The starting design is an 83-residue minibinder set against a Streptococcus criceti protein annotated as containing a TetR transcriptional regulator C-terminal domain of the Firmicutes type.

Target sequence: MEEACRPVAKDLSHITPAENRLFLNNILHAVDHNRFIIHQLLTSQPASFSAAFHQMIVTTNLEGSHEHGLTIDPASIHIFSGAIVSFVNYWLLDTNLSLEKAQEKLFATIGNLRLT

Starting design: SEEDEEELTEIVIRRGLLFLKRFAEIVLYFLPDLPDDDDEEGLESLVDFLEAFPEIVADHISKEEREEIRELIRALRRRRRRR

This is the structural model for those sequences.
Amino acid sequence: MEEACRPVAKDLSHITPAENRLFLNNILHAVDHNRFIIHQLLTSQPASFSAAFHQMIVTTNLEGSHEHGLTIDPASIHIFSGAIVSFVNYWLLDTNLSLEKAQEKLFATIGNLRLT
Amino acid sequence: SEEDEEELTEIVIRRGLLFLKRFAEIVLYFLPDLPDDDDEEGLESLVDFLEAFPEIVADHISKEEREEIRELIRALRRRRRRR
Repeated sequence: MEEACRPVAKDLSHITPAENRLFLNNILHAVDHNRFIIHQLLTSQPASFSAAFHQMIVTTNLEGSHEHGLTIDPASIHIFSGAIVSFVNYWLLDTNLSLEKAQEKLFATIGNLRLT
Repeated sequence: SEEDEEELTEIVIRRGLLFLKRFAEIVLYFLPDLPDDDDEEGLESLVDFLEAFPEIVADHISKEEREEIRELIRALRRRRRRR
């Protein structure tokens, strides 16, 4: 993608913690909004669905960043994705936490992870 | 600067859009493996979610991307009707 070949003077070479928290919030909202179907997928197809979910998080971050000239560290995004998938499993299968409480717990653990 | 903030806003919106699109694709891929009588509420919720998001971010997505989301919505609705 190119809106125009313009240099960006601000530090856009990395994704900030605030931007990561927003992305995490979008993921948790999507999971919470679709709780029933995701719970069914985690119980009926846990390995296959978790792998697809993991790959989805990795590819959305890599593709989105390449569109804007950002480079995401591959190890960091894989760790980030694995933590999210593991947390969603815990949240939906082992707890009945509200979205708000789930956000607090996830942000406390990985909200400051650097991806660039 | 104001240009830098607009670039960051677009990056955030694009990450959210790519996530939503792929999330719906994953749901469609795995739906045949779910019991037919257990996913109707989930499918309706996903359709509602997909319908709302493109209208909120209309200025930040292409006509092609919007049509891709509409095709996903149609596929989800076809899945529901076959049950």

Every structure and outcome described here comes from computational prediction, not from measurement.

The binder's first helix lies across the target's helices, presenting I11, R15, F19, F23, I26 and F30 to a largely nonpolar surface. Along one edge, binder R14 and R22 form salt bridges with target E67 and E63, respectively. The second helix rests beside target H33, N34 and F36. Substitutions always refer to the binder, and each trial is built on and compared with the running best.

## Trial 1: R15F and R22N

Q: What happens when two first-helix arginines change together, through R15F and R22N?

A: Predicted binding is much stronger, and both substitutions are carried forward. Binder R15 touched target I15 and F23 and hydrogen-bonded to N61; the new ring lies against target F23, N61 and G64. Binder N22 stays beside target M56 and trades the E63 salt bridge for hydrogen bonds to T60 and E63. A flat ring may suit the space over a glycine, and a short amide the polar edge, but their contributions cannot be separated.

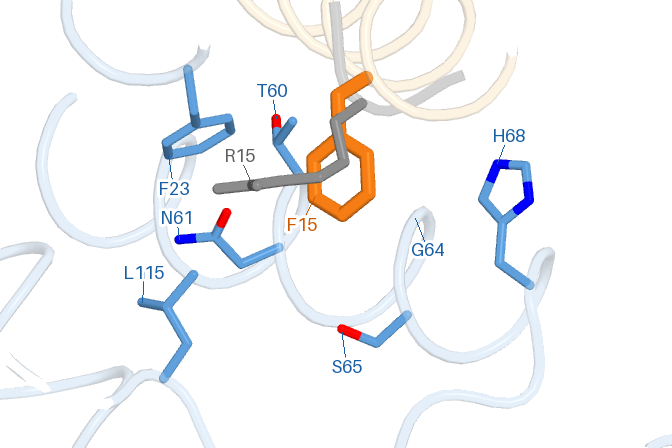
R15F near target F23, N61 and G64, with the old side chain gray, the new one orange and target residues blue. Here and below, any dashes link polar atoms that lie close in one sampled model; the discussion ignores those that don't recur across predictions.

## Trial 2: E41R

Q: Does reversing a charge on the second helix with E41R matter?

A: The modelled interaction is about the same, so E41 stays. Both side chains rest against target F36, suggesting that this contact cares little about the sign of the charge.

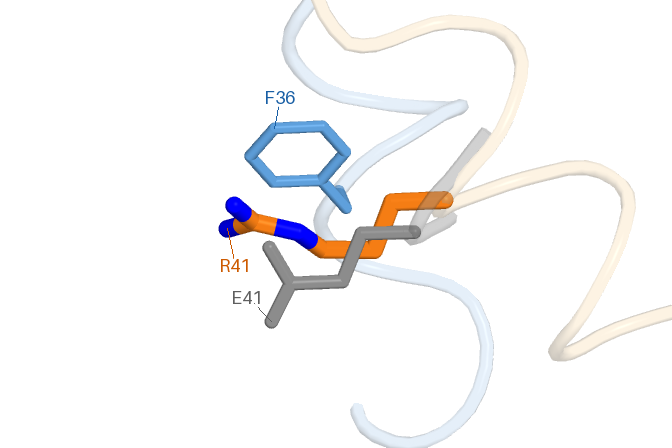
E41R beside target F36.

## Trial 3: I11D

Q: How does the first helix respond to I11D?

A: Predicted binding is weaker, and I11 is kept. Aspartate still meets target H68, as isoleucine did, while binder I26 loses target F53. A short, charged side chain probably offers less greasy surface here and is costly to shield from water.

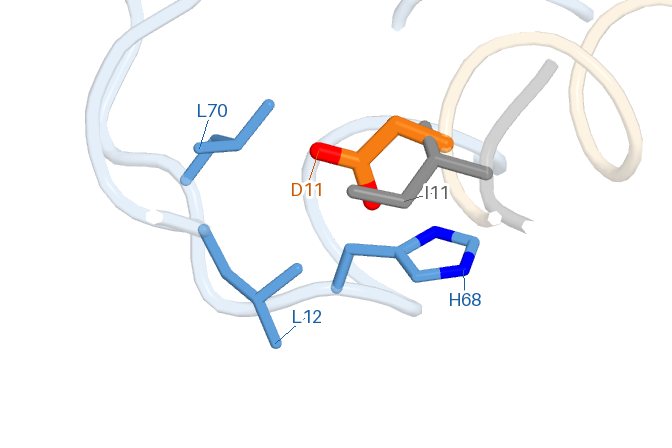
I11D among target L12, H68 and L70.

## Trial 4: F19R

Q: What does F19R do in the middle of the first helix?

A: The predicted effect is strongly negative, so F19 remains. The phenylalanine sat against target A30, F53 and M56. With arginine, the binder cannot be placed reliably, so there are no new contacts to interpret. Forcing a charge into that hydrophobic patch is the likely problem.

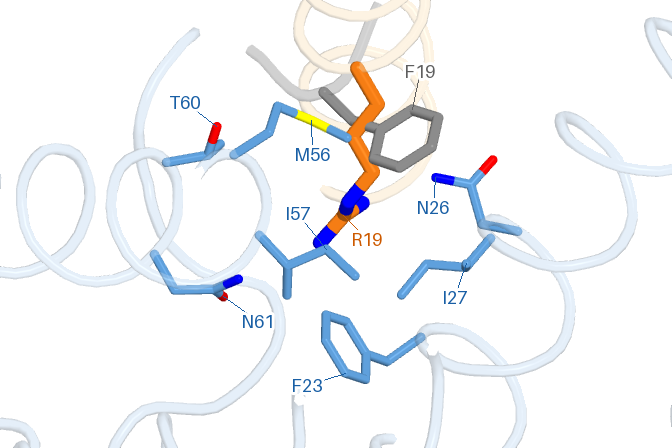
F19R with target F23, I27, M56 and T60 nearby.

## Trial 5: V12T

Q: What comes of V12T, which swaps a methyl group for a hydroxyl?

A: Predicted binding is essentially unchanged, and V12 stays. Valine leaned on target L22, whereas threonine only grazes L22 and N26. That contact appears to contribute little.

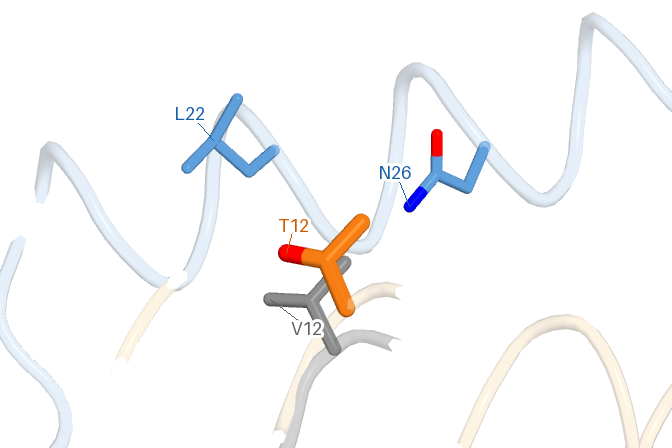
V12T near target L22 and N26.

## Trial 6: E41L

Q: What if E41L removes the charge at position 41?

A: The predicted effect is neutral, so E41 is retained. Leucine meets target F36 just as glutamate did, while binder L43 loses target I37. Even beside an aromatic ring, a greasy side chain brings no evident benefit.

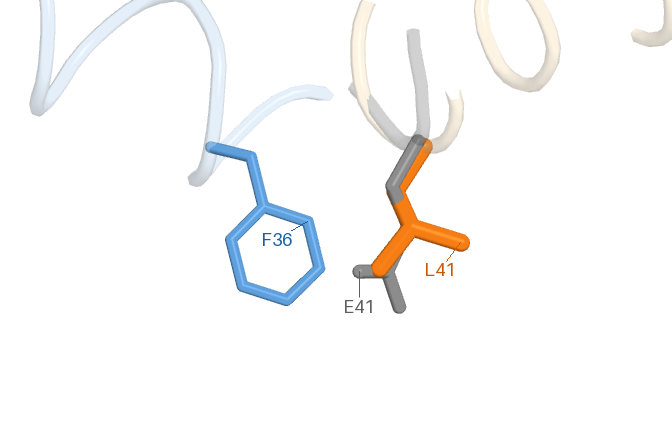
E41L next to target F36.

## Trial 7: F49Y

Q: How does adding a hydroxyl through F49Y affect the second helix?

A: The modelled interaction gets stronger, and Y49 joins the running best. Both rings lie against target H33, and no new hydrogen bond appears. Elsewhere, binder V12 gains target F23 and binder F15 gains H68, though binder V27 loses target I37 and binder S45 loses a hydrogen bond to the H33 backbone. The binder may settle differently, but the local contacts do not explain the gain.

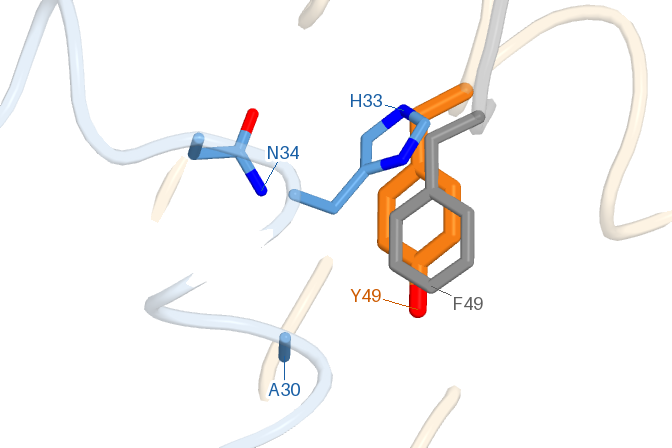
F49Y near target A30, H33 and N34.

## Trial 8: V27I

Q: What does an extra carbon do in V27I?

A: Predicted binding holds level, and V27 stays. Valine only brushed target I37 and L41; isoleucine makes fuller contact with target I37 and F49. Other contacts come and go, with binder I11 losing target L12 and F23, so the local gain may be offset.

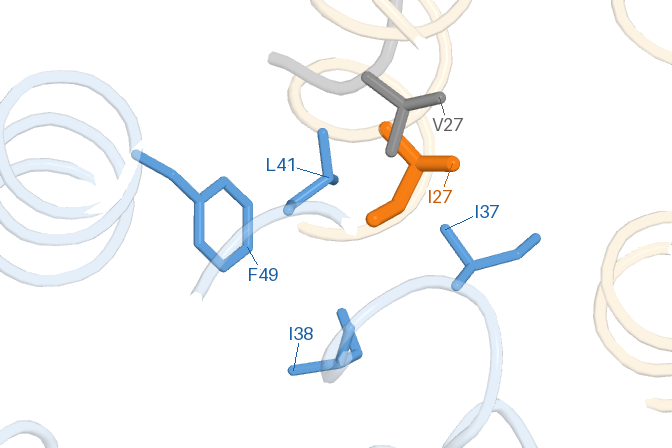
V27I among target I37, I38, L41 and F49.

## Trial 9: F15L

Q: How does F15L, from aromatic to aliphatic, play out?

A: Predicted binding is much weaker, so F15 is kept. The ring spanned target F23, N61, G64 and H68, but leucine holds only F23, and binder I11 also loses target L12 and F23. Being hydrophobic seems insufficient here. Target G64 has no side chain, and a broad, flat ring probably covers the space above it better.

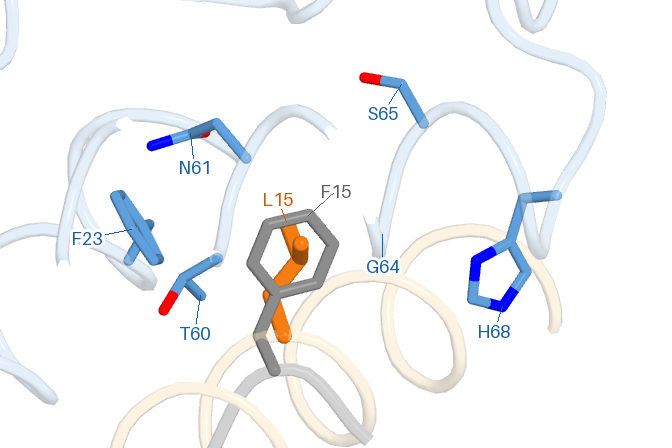
F15L facing target F23, N61, G64 and H68.

## Trial 10: I11L and L46Q

Q: What follows from changing both helices with I11L and L46Q?

A: The modelled interaction gets much weaker, and neither substitution is kept. Binder L11 retains target F23 and H68 but lets go of L12. Binder Q46 hardly reaches target N34, against which leucine rested. Altered shape at 11 or lost hydrophobic bulk at 46 could be responsible, and the pair does not reveal which.

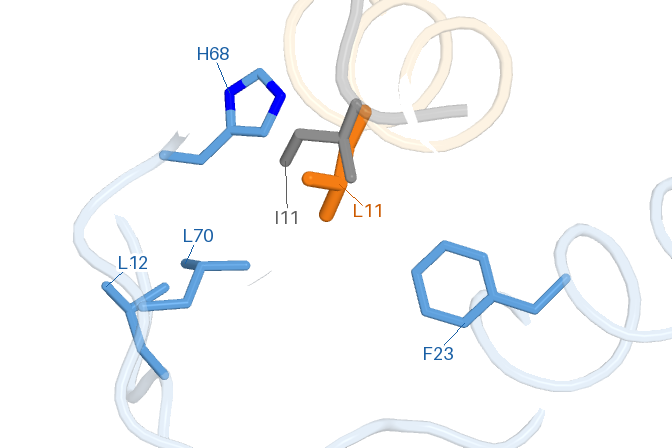
I11L among target L12, F23, H68 and L70.

## Trial 11: S45D

Q: What is the effect of placing an acid on the second helix with S45D?

A: The predicted effect is positive, and D45 is carried forward. Serine and aspartate both share a backbone hydrogen bond with target H33, so the contacts do not account for the difference. A negative charge could be favorable beside histidine, but that is conjecture.

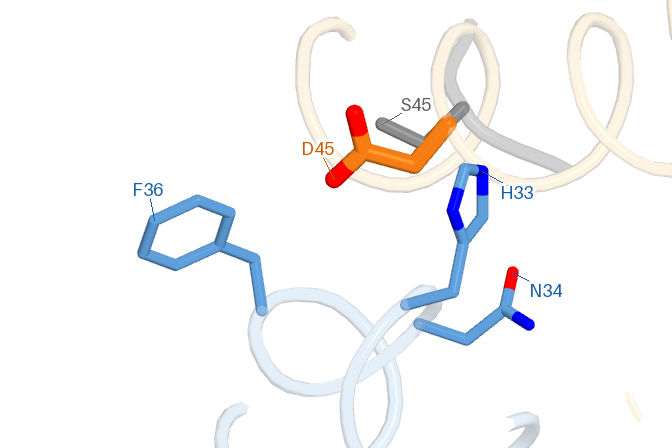
S45D near target H33, N34 and F36.

## Trial 12: I26L

Q: Does moving a side-chain branch through I26L make a difference?

A: Predicted binding is stronger, and L26 enters the running best. Isoleucine touched target F49, F53 and M56; leucine keeps these and adds A52, while binder E7 loses target L12. Branching farther from the backbone plausibly fits this hydrophobic hollow better, and leucine also tends to favor helices.

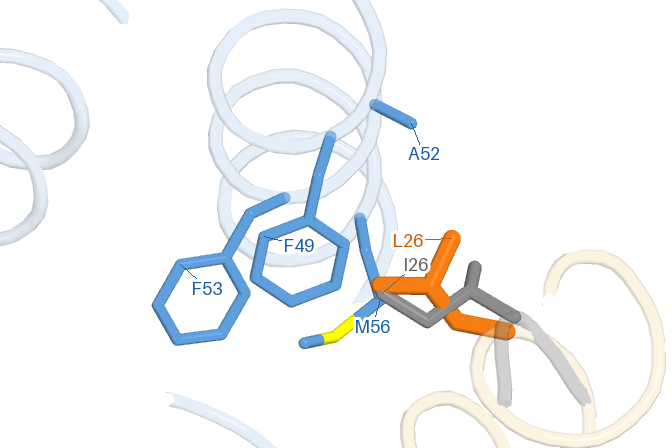
I26L among target F49, A52, F53 and M56.

## Trial 13: F19I

Q: What happens when F19I puts a branched side chain at position 19?

A: The modelled interaction gets weaker, so F19 stays. Phenylalanine reached target I27, A30, F53 and M56. Isoleucine keeps I27 but otherwise meets target F23 and T60, and binder L26 loses target M56. It suits the greasy surroundings, yet probably fills less of the space than a ring does.

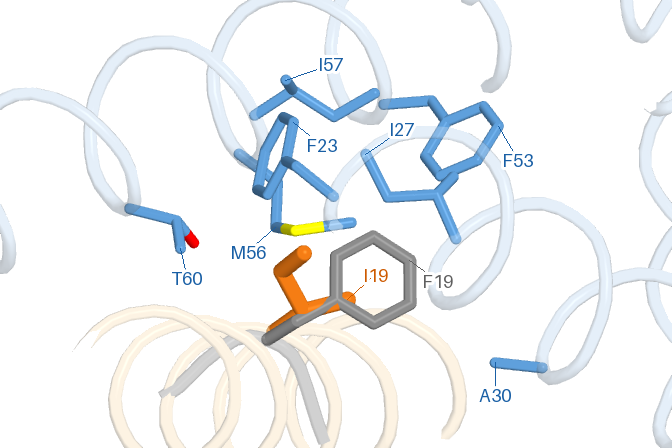
F19I amid target F23, I27, A30, F53, M56 and T60.

## Trial 14: L8Q and D48N

Q: How does the design fare with two new amides, L8Q and D48N?

A: Predicted binding shows no clear change, and neither is adopted. Binder Q8 keeps target E19 but loses the leucine's contact with L22. At binder position 48, both side chains merely skim target H33. Both positions seem peripheral, although opposing effects could cancel.

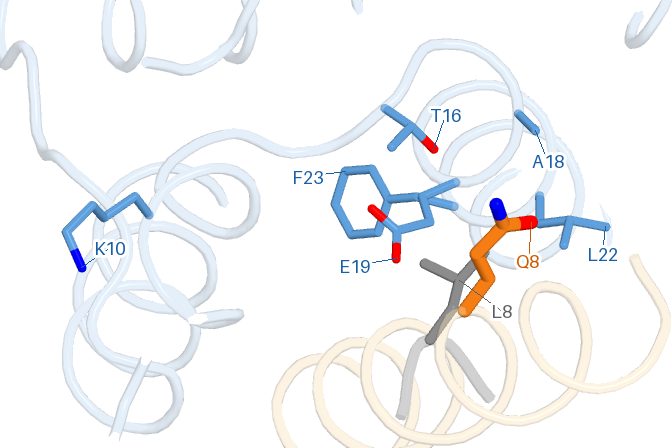
L8Q near target E19, L22 and F23.

## Trial 15: A52E

Q: What does a longer, charged side chain do in A52E?

A: The predicted effect is negligible, so binder A52 remains. Alanine had no consistent contact with the target, and glutamate only grazes target H33. The position is probably too far out to matter much.

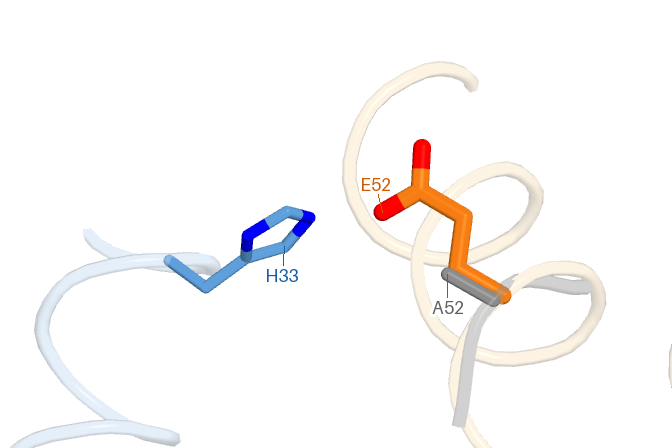
A52E with target H33 nearby.

## Trial 16: Y49L

Q: What comes of exchanging a ring for leucine with Y49L?

A: The modelled interaction stays about level, and Y49 is retained. Tyrosine touched target A30 and H33, while leucine keeps only H33. Neither the ring nor the hydroxyl appears essential, which leaves tyrosine's earlier advantage over phenylalanine unexplained.

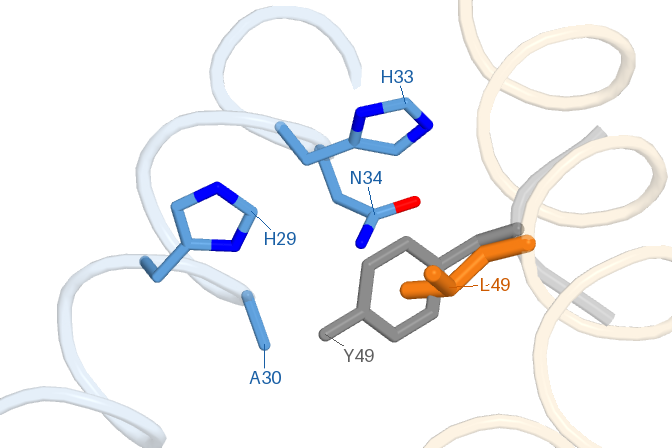
Y49L near target H29, A30, H33 and N34.

## Trial 17: F15I and F19Y

Q: What happens when neighboring rings change together, through F15I and F19Y?

A: Predicted binding is weaker, and both substitutions are dropped. Binder I15 keeps target F23 and G64 but loses N61, H68 and L70. Binder Y19 keeps target I27 and M56, exchanges A30 and F53 for I57 and T60, and hydrogen-bonds to N61. Binder N22 loses its hydrogen bond to target E63. The reduced coverage at 15 recalls F15L, though this pair alone cannot assign the cause.

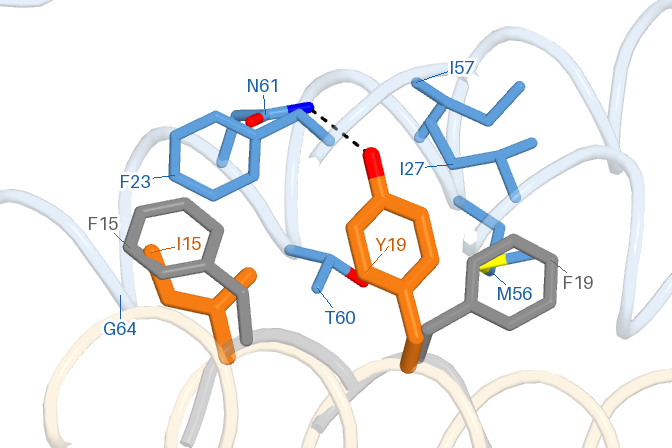
F15I and F19Y near target F23, I27, M56, N61 and G64.

## Trial 18: E41D

Q: Does shortening an acid through E41D change anything?

A: Predicted binding is much the same, so E41 stays. Aspartate also rests against target F36. As with arginine and leucine, the side chain's identity seems to matter little.

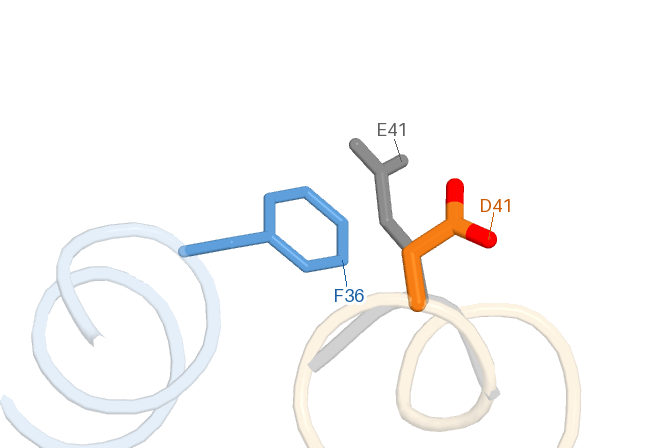
E41D alongside target F36.

## Trial 19: F19Y

Q: What does F19Y do by itself?

A: The predicted effect is neutral, and F19 is kept. Tyrosine holds target I27, trades A30, F53 and M56 for I57 and T60, and hydrogen-bonds to N61, which binder F15 no longer touches. The new contacts may balance those lost. Since this substitution is tolerated alone, F15I is the likelier cause of the decline in trial 17.

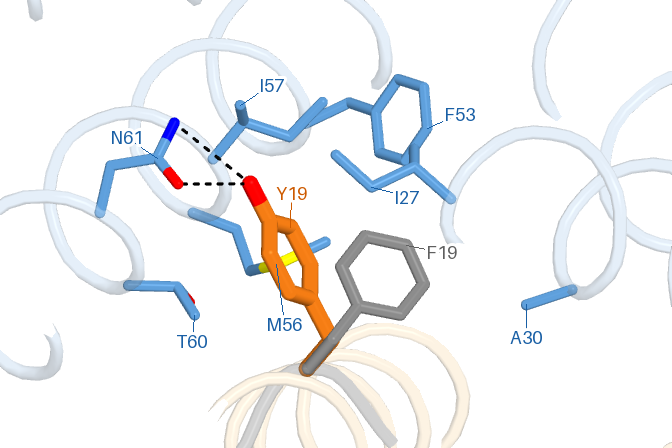
F19Y among target I27, F53, M56, I57, T60 and N61.

## The resulting design

The overall best carries R15F, R22N, I26L, S45D and F49Y. Its predicted binding is much stronger than the starting design's, and its interface is modelled with confidence.

Final design: SEEDEEELTEIVIRFGLLFLKNFAELVLYFLPDLPDDDDEEGLEDLVDYLEAFPEIVADHISKEEREEIRELIRALRRRRRRR

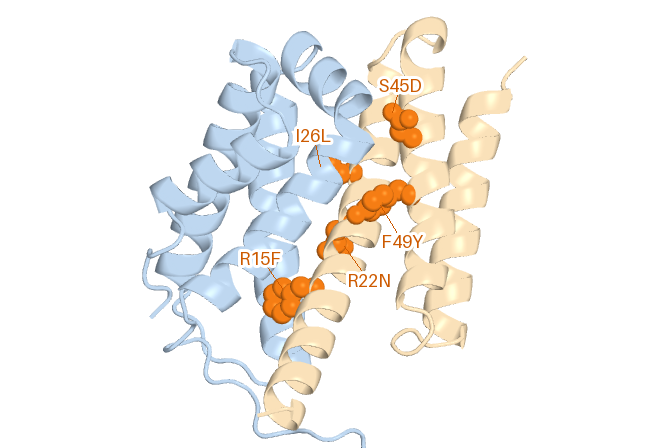
The whole final complex, with the target pale blue, the binder pale orange and side chains that differ from the start as orange spheres.

## What this target wants

The predictions favor a hydrophobic stripe along the binder's first helix, with shape mattering as well as greasiness. Binder position 15 prefers phenylalanine, spread over target F23, N61, G64, H68 and L70. Position 19 prefers an aromatic ring near target I27, either phenylalanine or tyrosine. Position 26 prefers leucine to isoleucine against target F49, A52, F53 and M56, and isoleucine is the best-supported choice at 11. Binder F23 and F30 extend the stripe but are not varied here.

At the polar edge, the favored design pairs binder R14 with target E67 and binder N22 with target T60 and E63, although N22 is never tested alone. Beside target H33, the predictions favor aspartate at binder position 45 and tyrosine at 49, where leucine does about as well. Binder positions 12, 27, 41 and 52 tolerate the substitutions tried, as do 8 and 48 together.

For predicted binding, the things to avoid are aspartate at binder position 11, arginine at 19, smaller aliphatic side chains in place of the rings at 15 and 19, and the combination of I11L with L46Q.